A minibinder for a cyclic nucleotide-binding domain-containing protein

The starting design was a 69-residue minibinder that laid two helices and their connecting loop against its target, a cyclic nucleotide-binding domain-containing protein from Spirochaetia. Every structure and effect described here was computed rather than measured.

Target sequence: MNINNHDYDLIKLGFEGEQAITADLFFKYGRTFQARQIILREGDKGNEVYLIIAGKVVVTERVNQGKYRVLNSLGPGEIFGEMAMLENAPRSATLIAASPTKLLSLTQENFEKIFQSHPRWAFKILVALGRRIQSAFRQVEGYYRGSANQ

Starting design: QEEPKQRLIDLSDKLFERINKIPNKAFRLEHLKKALDIVHDLRIVVGMPPEIADAREDAIRERIREAEQ

Folding the sequences together gives this model.
């Protein structure tokens, strides 16, 4: 199956036309962060998934002497999550707001309520997860190309 | 609608299959951890039945343990 097909182009467009998440949805499940605020600390536990509505989030890791290195950045329409706590696996990265940032906080319970009450937004959330999977495919494909050339 | 949810699940399975064929141990381990995070997010967003989600997570965790040896 081709991972860069038309379905993922629709994902790209899904959040541009929503000039505001409905006030009800953001009031119930929204979170706001200022620039330089930590969203998730290394080692935090939880079962939430976050959708970026506005702003920029940087993914960092601890390096020597307590310094942090930026690994990646995430923008609107992208999704990131906390690991399930049954494993007691600490998160290995710290996520920091690089600009004023608005997130939608999702659990299994509230996503089902969103699906029933705001199905277009629920679909946009599914699309955001698809973008994450597609990004992982691109990284793996780049590796295979590098290996084949060696 | 269930078809988009199922397509996401199928895509994550294909990703896991691709990752398992990576010969470089460190790169494979890095992406196995990403695949596990994706299944966790799918459990929440898609609402997989627990037995289905657990089986996928367990398979990925087993491959992580093997790669860490």
């Amino acid at each position: 199956m081709n991972i860069n097909n038309h379905d993922y182009d629709l994902i790209k467009l899904g959040f541009e036309g929503e000039q505001a998440i409905t006030a009800d949805l953001f009031f119930k499940y929204g979170r706001t962060f200022q620039a330089r605020q930590i969203i998730l600390r290394e080692g935090d536990k939880g079962n939430e998934v976050y959708l970026i509505i506005a702003g920029k989030v940087v993914v960092t890791e601890r390096v020597n002497q307590g310094k942090y290195r930026v690994l990646n950045s995430l923008g609107p329409g992208e999704i990131f999550g906390e690991m399930a706590m049954l494993e007691n696996a600490p998160r290995s990265a710290t996520l920091i707001a690089a600009s004023p940032t608005k997130l939608l906080s999702l659990t299994q319970e509230n996503f089902e309520k969103i699906f029933q009450s705001h199905p277009r937004w629920a679909f946009k959330i599914l699309v955001a997860l698809g973008r994450r999977i597609q990004s992982a495919f691109r990284q793996v494909e780049g590796y295979y190309r590098g290996s084949a050339n060696q | 609608q269930e078809e988009p949810k199922q397509r996401l699940i199928d895509l994550s399975d294909k990703l896991f299959e691709r990752i398992n064929k990576i010969p470089n141990k460190a790169f494979r381990l890095e992406h196995l951890k990403k695949a596990l995070d994706i299944v966790h997010d799918l459990r929440i967003v898609v609402g997989m039945p627990p037995e289905i989600a657990d089986a996928r997570e367990d398979a990925i965790r087993e491959r992580i343990r093997e790669a860490e040896q």

The binder's first helix, from Pro4 to Arg18, followed a helical stretch of the target running from Phe123 to Tyr144. Binder residues Ile22, Pro23 and Asn24 in the loop, together with Phe27, gathered around target Tyr143. The second helix ran back past target Gln139, Ile133 and Leu129 to reach Met83, Val49 and Phe111. Each design below was compared with the reference, meaning the best design up to that point.

Design 1. Introduced into the starting binder, D41V was a predicted improvement for binding. Asp41, in the second helix, had rested against target Val49 and formed a salt bridge with Arg132. Valine kept the Val49 contact and also reached target Ile79, Phe80 and Leu129, a hydrophobic group suited to its nonpolar side chain. Binder Asp37 took over the salt bridge and hydrogen-bonded to the backbone of target Gly81. These gains apparently outweighed the contacts that binder Lys5 and Val45 lost with target Leu126 and Leu129, respectively. This design became the reference.

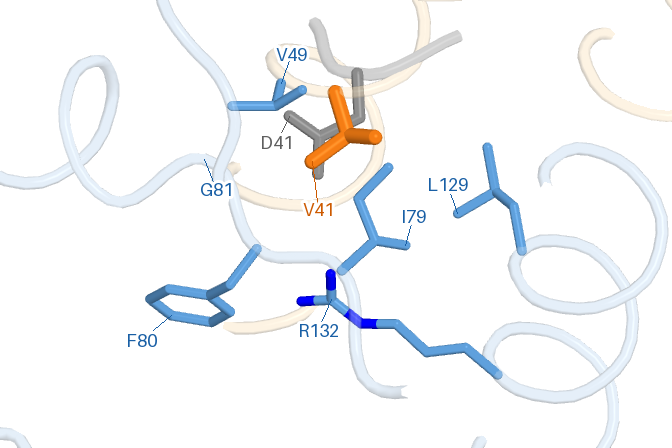
D41V among target Val49, Ile79, Phe80, Leu129 and Arg132, with the old side chain in gray, the new one in orange and target residues in blue. Throughout, dashed lines are the polar contacts of just the one model drawn; the text counts only contacts that most of the models share.

Design 2. Predicted affinity with I22E was severely compromised. In the binder's loop, Ile22 had lain against target Val140 and Tyr143 and made a backbone hydrogen bond to Tyr144. The variant could not be placed reliably on the target, so its contacts were unknown. A likely cause was the cost of drawing a carboxylate out of water onto a largely nonpolar surface. Ile22 was retained.

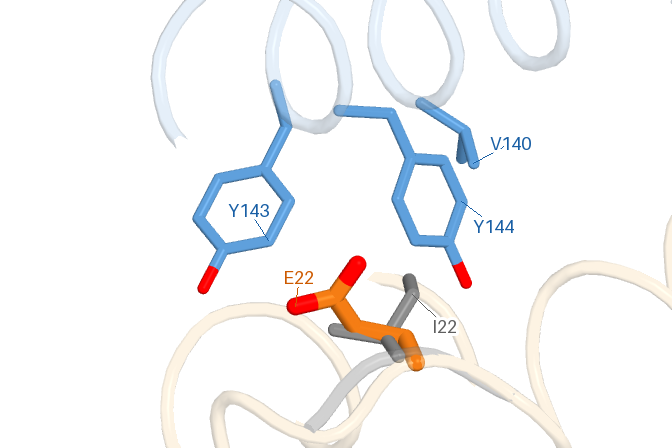
I22E, laid onto the reference pose, beside target Val140, Tyr143 and Tyr144.

Design 3. Here R43L was examined, and modelled binding was essentially unaffected. Arg43, in the second helix, had only grazed target Gln108, and leucine found no consistent partner. Binder Asp37 gained a contact with target Met83, while binder His40 and Ile44 parted from target Ala84 and Thr107. The position seemed too peripheral for its charge to matter much, and the substitution was not kept.

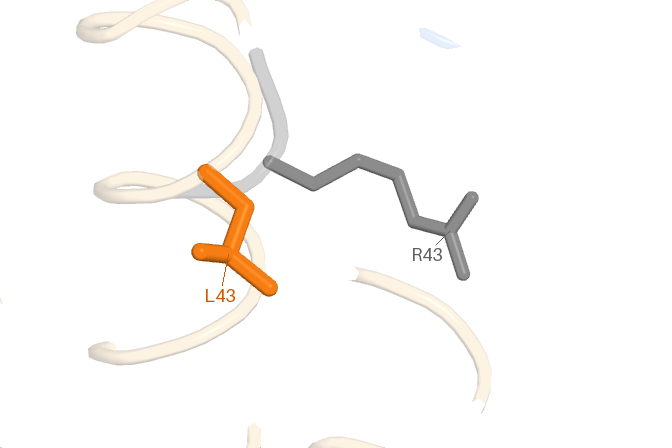
R43L, with no target residue near enough to be drawn.

Design 4. Placed in the first helix, L15Y improved predicted binding. Leucine had touched target Ile133, Ala136 and Phe137; tyrosine kept the latter two and exchanged Ile133 for Val140. The longer aromatic side chain plausibly covered this hydrophobic face better. Binder Lys5 regained target Leu126 and binder Arg18 met target Phe137, although binder His31 lost its hydrogen bond to target Gln139 and binder Ile38 left target Arg132. L15Y joined D41V in the reference.

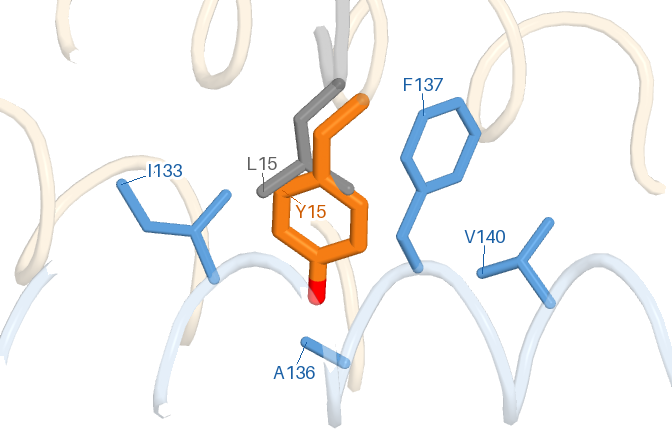
L15Y with target Ile133, Ala136, Phe137 and Val140.

Design 5. Computed affinity for H31S/D37S fell sharply. In the second helix, His31 had leaned on target Gln139 and Val140, whereas the shorter serine scarcely reached Val140. Ser37 offered a hydrogen bond to target Arg132 in place of the aspartate's salt bridge and its bond to the Gly81 backbone. Binder His40 gained target Met85, and binder Val41 lost target Phe80. Reduced packing, the missing charge pair or both could have been responsible, and the reference stood.

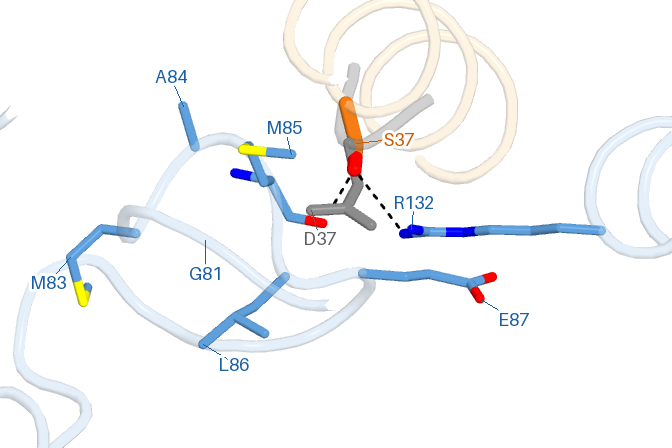
D37S with target Gly81, Met83, Glu87, Arg132 and their neighbours.

Design 6. When V45K was examined, predicted binding was greatly diminished. Val45, in the second helix, had nestled against target Phe111 and Leu126. No dependable arrangement of the complex emerged with lysine, probably because a long, charged side chain was ill suited to this hydrophobic site. Val45 stayed.

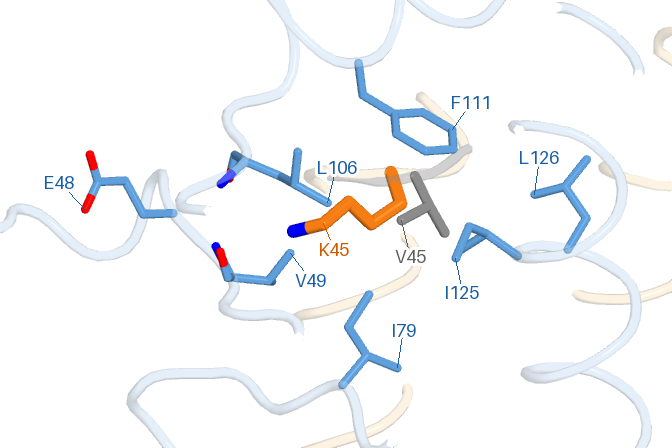
V45K, laid onto the reference pose, among target residues including Val49, Phe111, Ile125 and Leu126.

Design 7. Introduced alone, H31D was a large setback for modelled binding. The histidine ring had contacted target Gln139 and Val140, and with aspartate the binder's position became uncertain. Aspartate is shorter and charged, and presumably could not replace the ring against a valine. This made Ser31 a plausible contributor to the result of design 5, without proving it. His31 was retained.

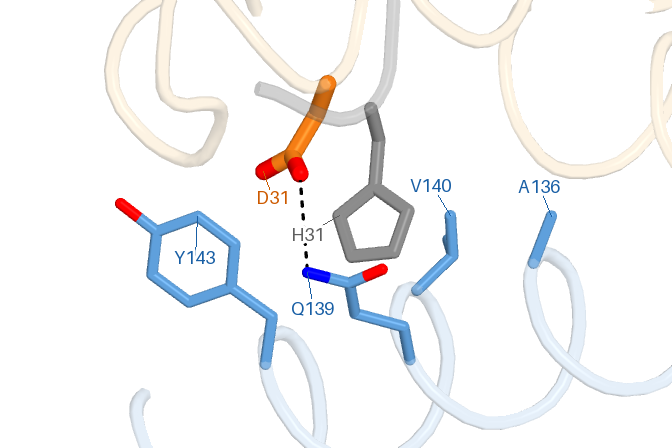
H31D with target Ala136, Gln139, Val140 and Tyr143.

Design 8. Expected affinity for S12P/L36G was heavily compromised. Ser12, in the first helix, had only brushed target Ile133, and Leu36, in the second, had been similarly marginal at target Met83 and Glu87. Such light contacts hardly explained why the variant lacked a well-defined placement. Damage to the binder's own helices was more likely, since proline interrupts backbone hydrogen bonding and glycine adds flexibility, but their effects could not be separated. Neither was kept.

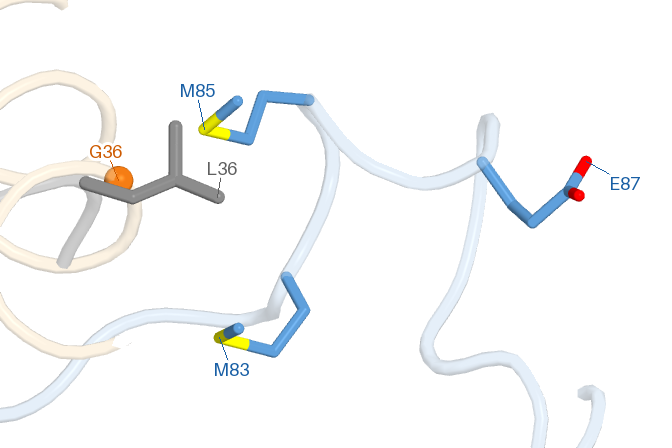
L36G with target Met83, Met85 and Glu87.

Design 9. Here D37S/V41D was examined, and predicted binding was enhanced. The restored Asp41 gave up target Ile79, Phe80 and Leu129 but kept Val49, and it took on the Arg132 salt bridge and Gly81 backbone hydrogen bond previously made by binder Asp37. Ser37 settled against target Met83 and Glu87, hydrogen-bonding to Glu87 and Arg132. Binder Lys33 and Leu36 gained target Leu86 and binder Lys34 gained Glu87, while binder Leu8 lost target Leu129. Valine had been preferred at position 41 when position 37 was acidic, so the site may have favored a single carboxylate near target Arg132, with a neutral residue facing Glu87. Both substitutions were carried forward, leaving the reference as L15Y/D37S.

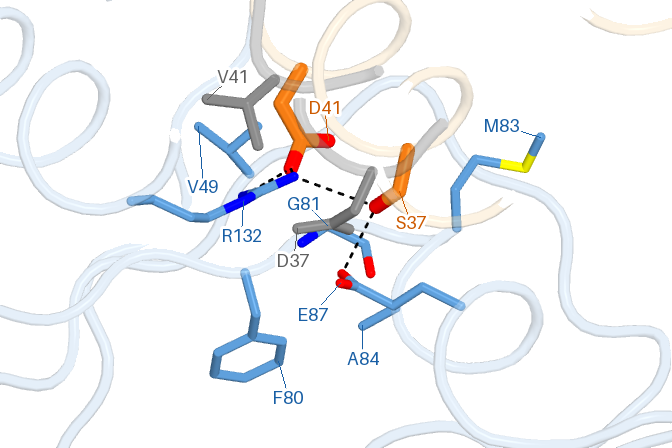
D37S/V41D with target Val49, Gly81, Met83, Glu87 and Arg132.

Design 10. In this new reference, K34H was a setback for computed binding. Lys34, in the second helix, had lain against target Glu87, whereas histidine contacted Arg132. Binder Asp41 gained target Leu129 but lost its hydrogen bond to Gly81, and binder Leu36 left target Met83. A positive lysine was probably a better neighbour for the glutamate than a mostly neutral ring, even without a salt bridge. Lys34 remained.

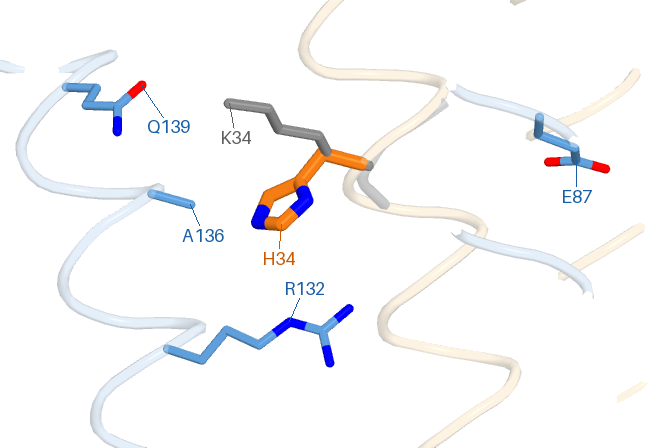
K34H with target Glu87, Arg132, Ala136 and Gln139.

Design 11. Predicted affinity with L42V was improved. Both side chains touched target Leu129 from the second helix, so the local contact did not explain the difference. In the first helix, however, Leu8 gained target Leu129 and Ile133, and Leu11 gained target Gly130; elsewhere, binder Val45 lost target Ile125. The smaller valine may have allowed the first helix to sit more snugly. L42V entered the reference.

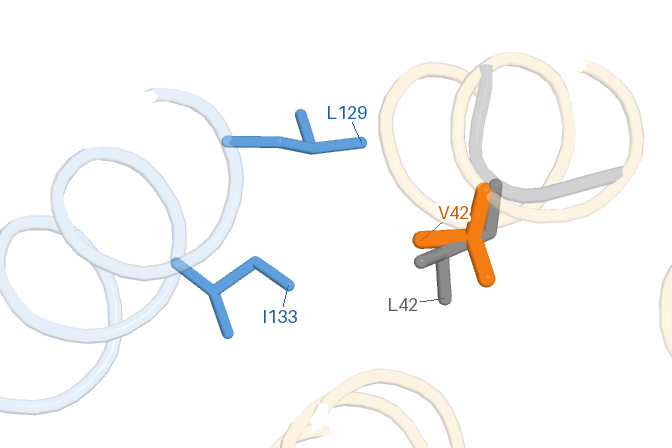
L42V with target Leu129 and Ile133.

Design 12. R18K was examined next and left modelled binding about the same. Like arginine, lysine reached from the first helix to target Phe137, Val140 and Tyr144. The salt bridge to target Glu141 disappeared, and a backbone hydrogen bond to Tyr144 appeared. Either these changes offset each other or the packing of a long side chain mattered more than the charge pair. The reference kept Arg18.

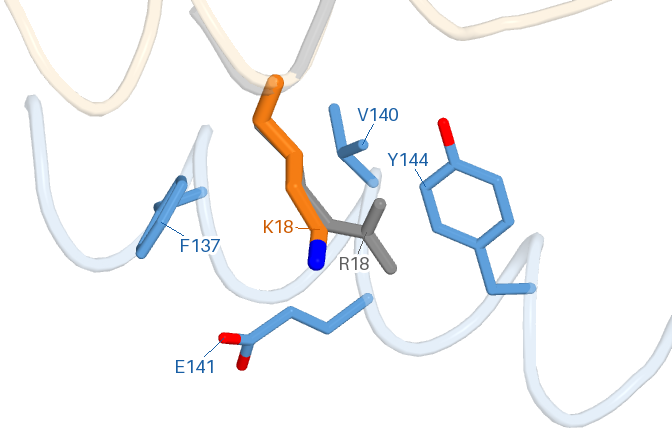
R18K with target Phe137, Val140, Glu141 and Tyr144.

Design 13. Introduced early in the second helix, F27I weakened predicted binding. Phenylalanine had spanned target Val140 and Tyr143, but isoleucine reached only Tyr143. Binder Asn24 also lost that tyrosine, and the more distant Asp41 and Val45 lost target Leu129 and Leu126. The broad ring may therefore have helped to seat the whole helix. Phe27 was retained.

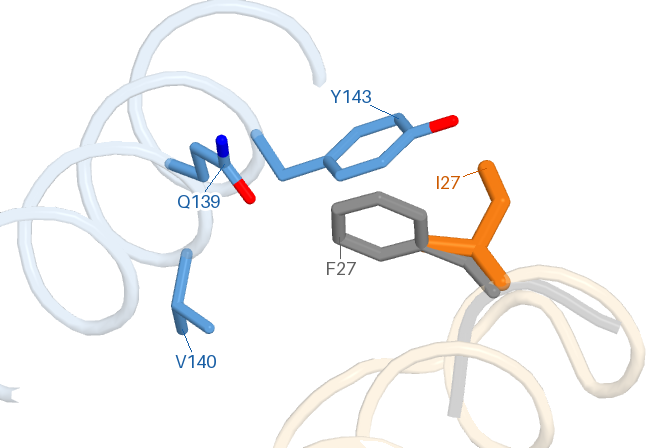
F27I with target Gln139, Val140 and Tyr143.

Design 14. Computed affinity for L11F was essentially unaltered. Leu11, in the first helix, had contacted target Gly130, Ile133 and Gln134, and phenylalanine traded Gly130 for Phe137. Binder His31 gained target Ala136 and binder Lys33 hydrogen-bonded to the backbone of target Ala89, but binder Leu8 lost target Ile133. The larger side chain seemed to redistribute packing without net benefit, and it was not carried forward.

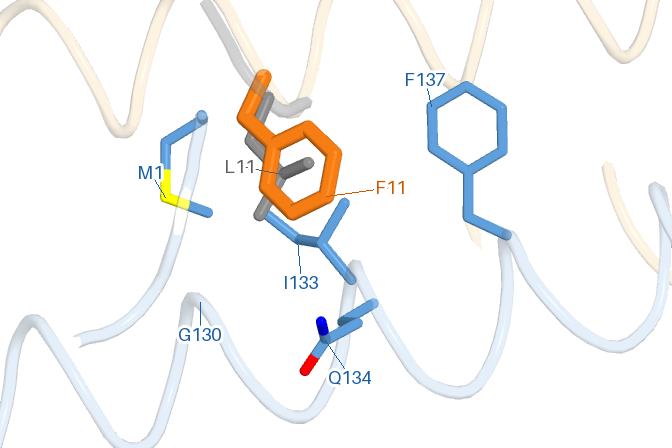
L11F with target Gly130, Ile133, Gln134 and Phe137.

Design 15. Here P4M/L36Y was examined, and expected binding was diminished. In the first helix, Met4 kept proline's contact with target Phe123 and added Leu126 and Val127. In the second, Tyr36 kept target Leu86 and added Met83. Yet binder Lys5 lost a salt bridge to target Glu112, and binder Leu8 and Leu11 lost target Ile133 and Gly130. Added bulk at either position may have displaced the first helix. The reference was unchanged.

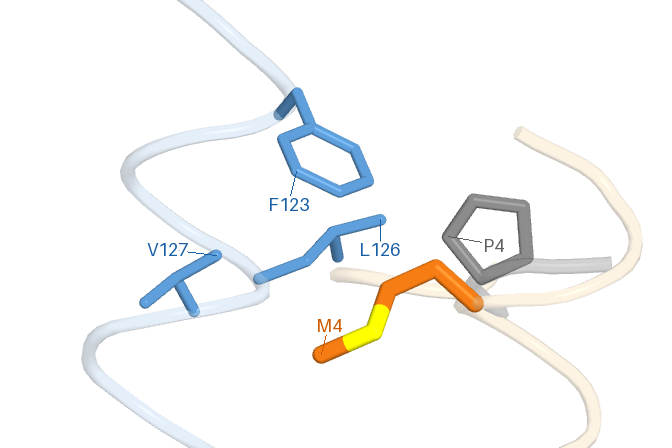
P4M with target Phe123, Leu126 and Val127.

Design 16. Introduced into the reference, F27V was a predicted setback for binding. Like isoleucine, valine kept target Tyr143 but lost Val140, and binder Asp41 and Val42 both parted from target Leu129. The agreement between these β-branched replacements suggested that hydrophobicity alone was insufficient and that the reach of the ring mattered. Phe27 stayed.

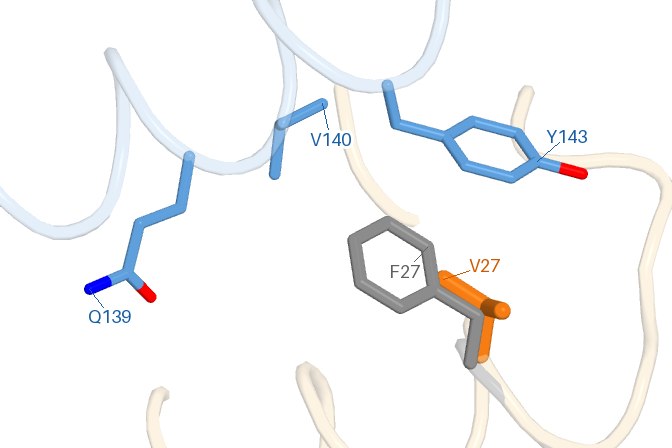
F27V with target Gln139, Val140 and Tyr143.

The best design overall was design 11, which differed from the start by L15Y/D37S/L42V. Its predicted binding was far better than that of the starting design, and its interface was modelled with confidence.

Final design: QEEPKQRLIDLSDKYFERINKIPNKAFRLEHLKKALSIVHDVRIVVGMPPEIADAREDAIRERIREAEQ

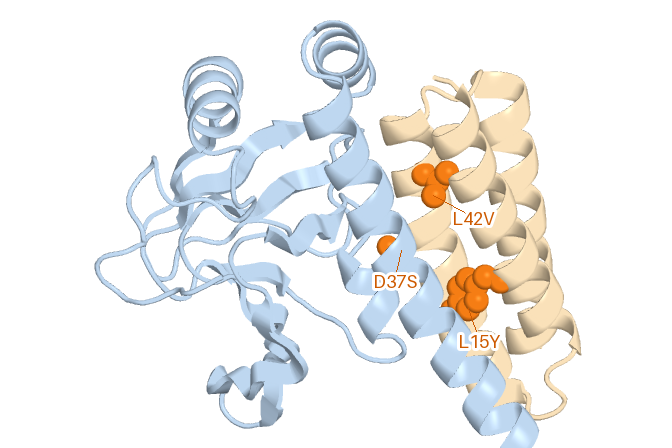
The whole final complex, with the target in pale blue, the binder in pale orange and the side chains of L15Y/D37S/L42V as orange spheres.

Taken together, the predictions favored hydrophobic cover along the target helix from Phe123 to Tyr144. Around target Phe137, Val140 and Tyr143, they preferred a binder with tyrosine at 15, nonpolar isoleucine at 22, and the rings of phenylalanine at 27 and histidine at 31. Toward target Leu129, Leu126 and Phe111, they favored compact valines at binder positions 42 and 45. Near target Gly81, Glu87 and Arg132, the preferred binder combination was a positive Lys34, a small neutral Ser37 and an acidic Asp41. Binder positions 11, 18 and 43 tolerated the replacements tried. The predictions argued against acidic residues at 22 or 31, lysine at 45, histidine at 34 and smaller branched side chains at 27, and also against pairing proline at 12 with glycine at 36 or enlarging 4 and 36 together.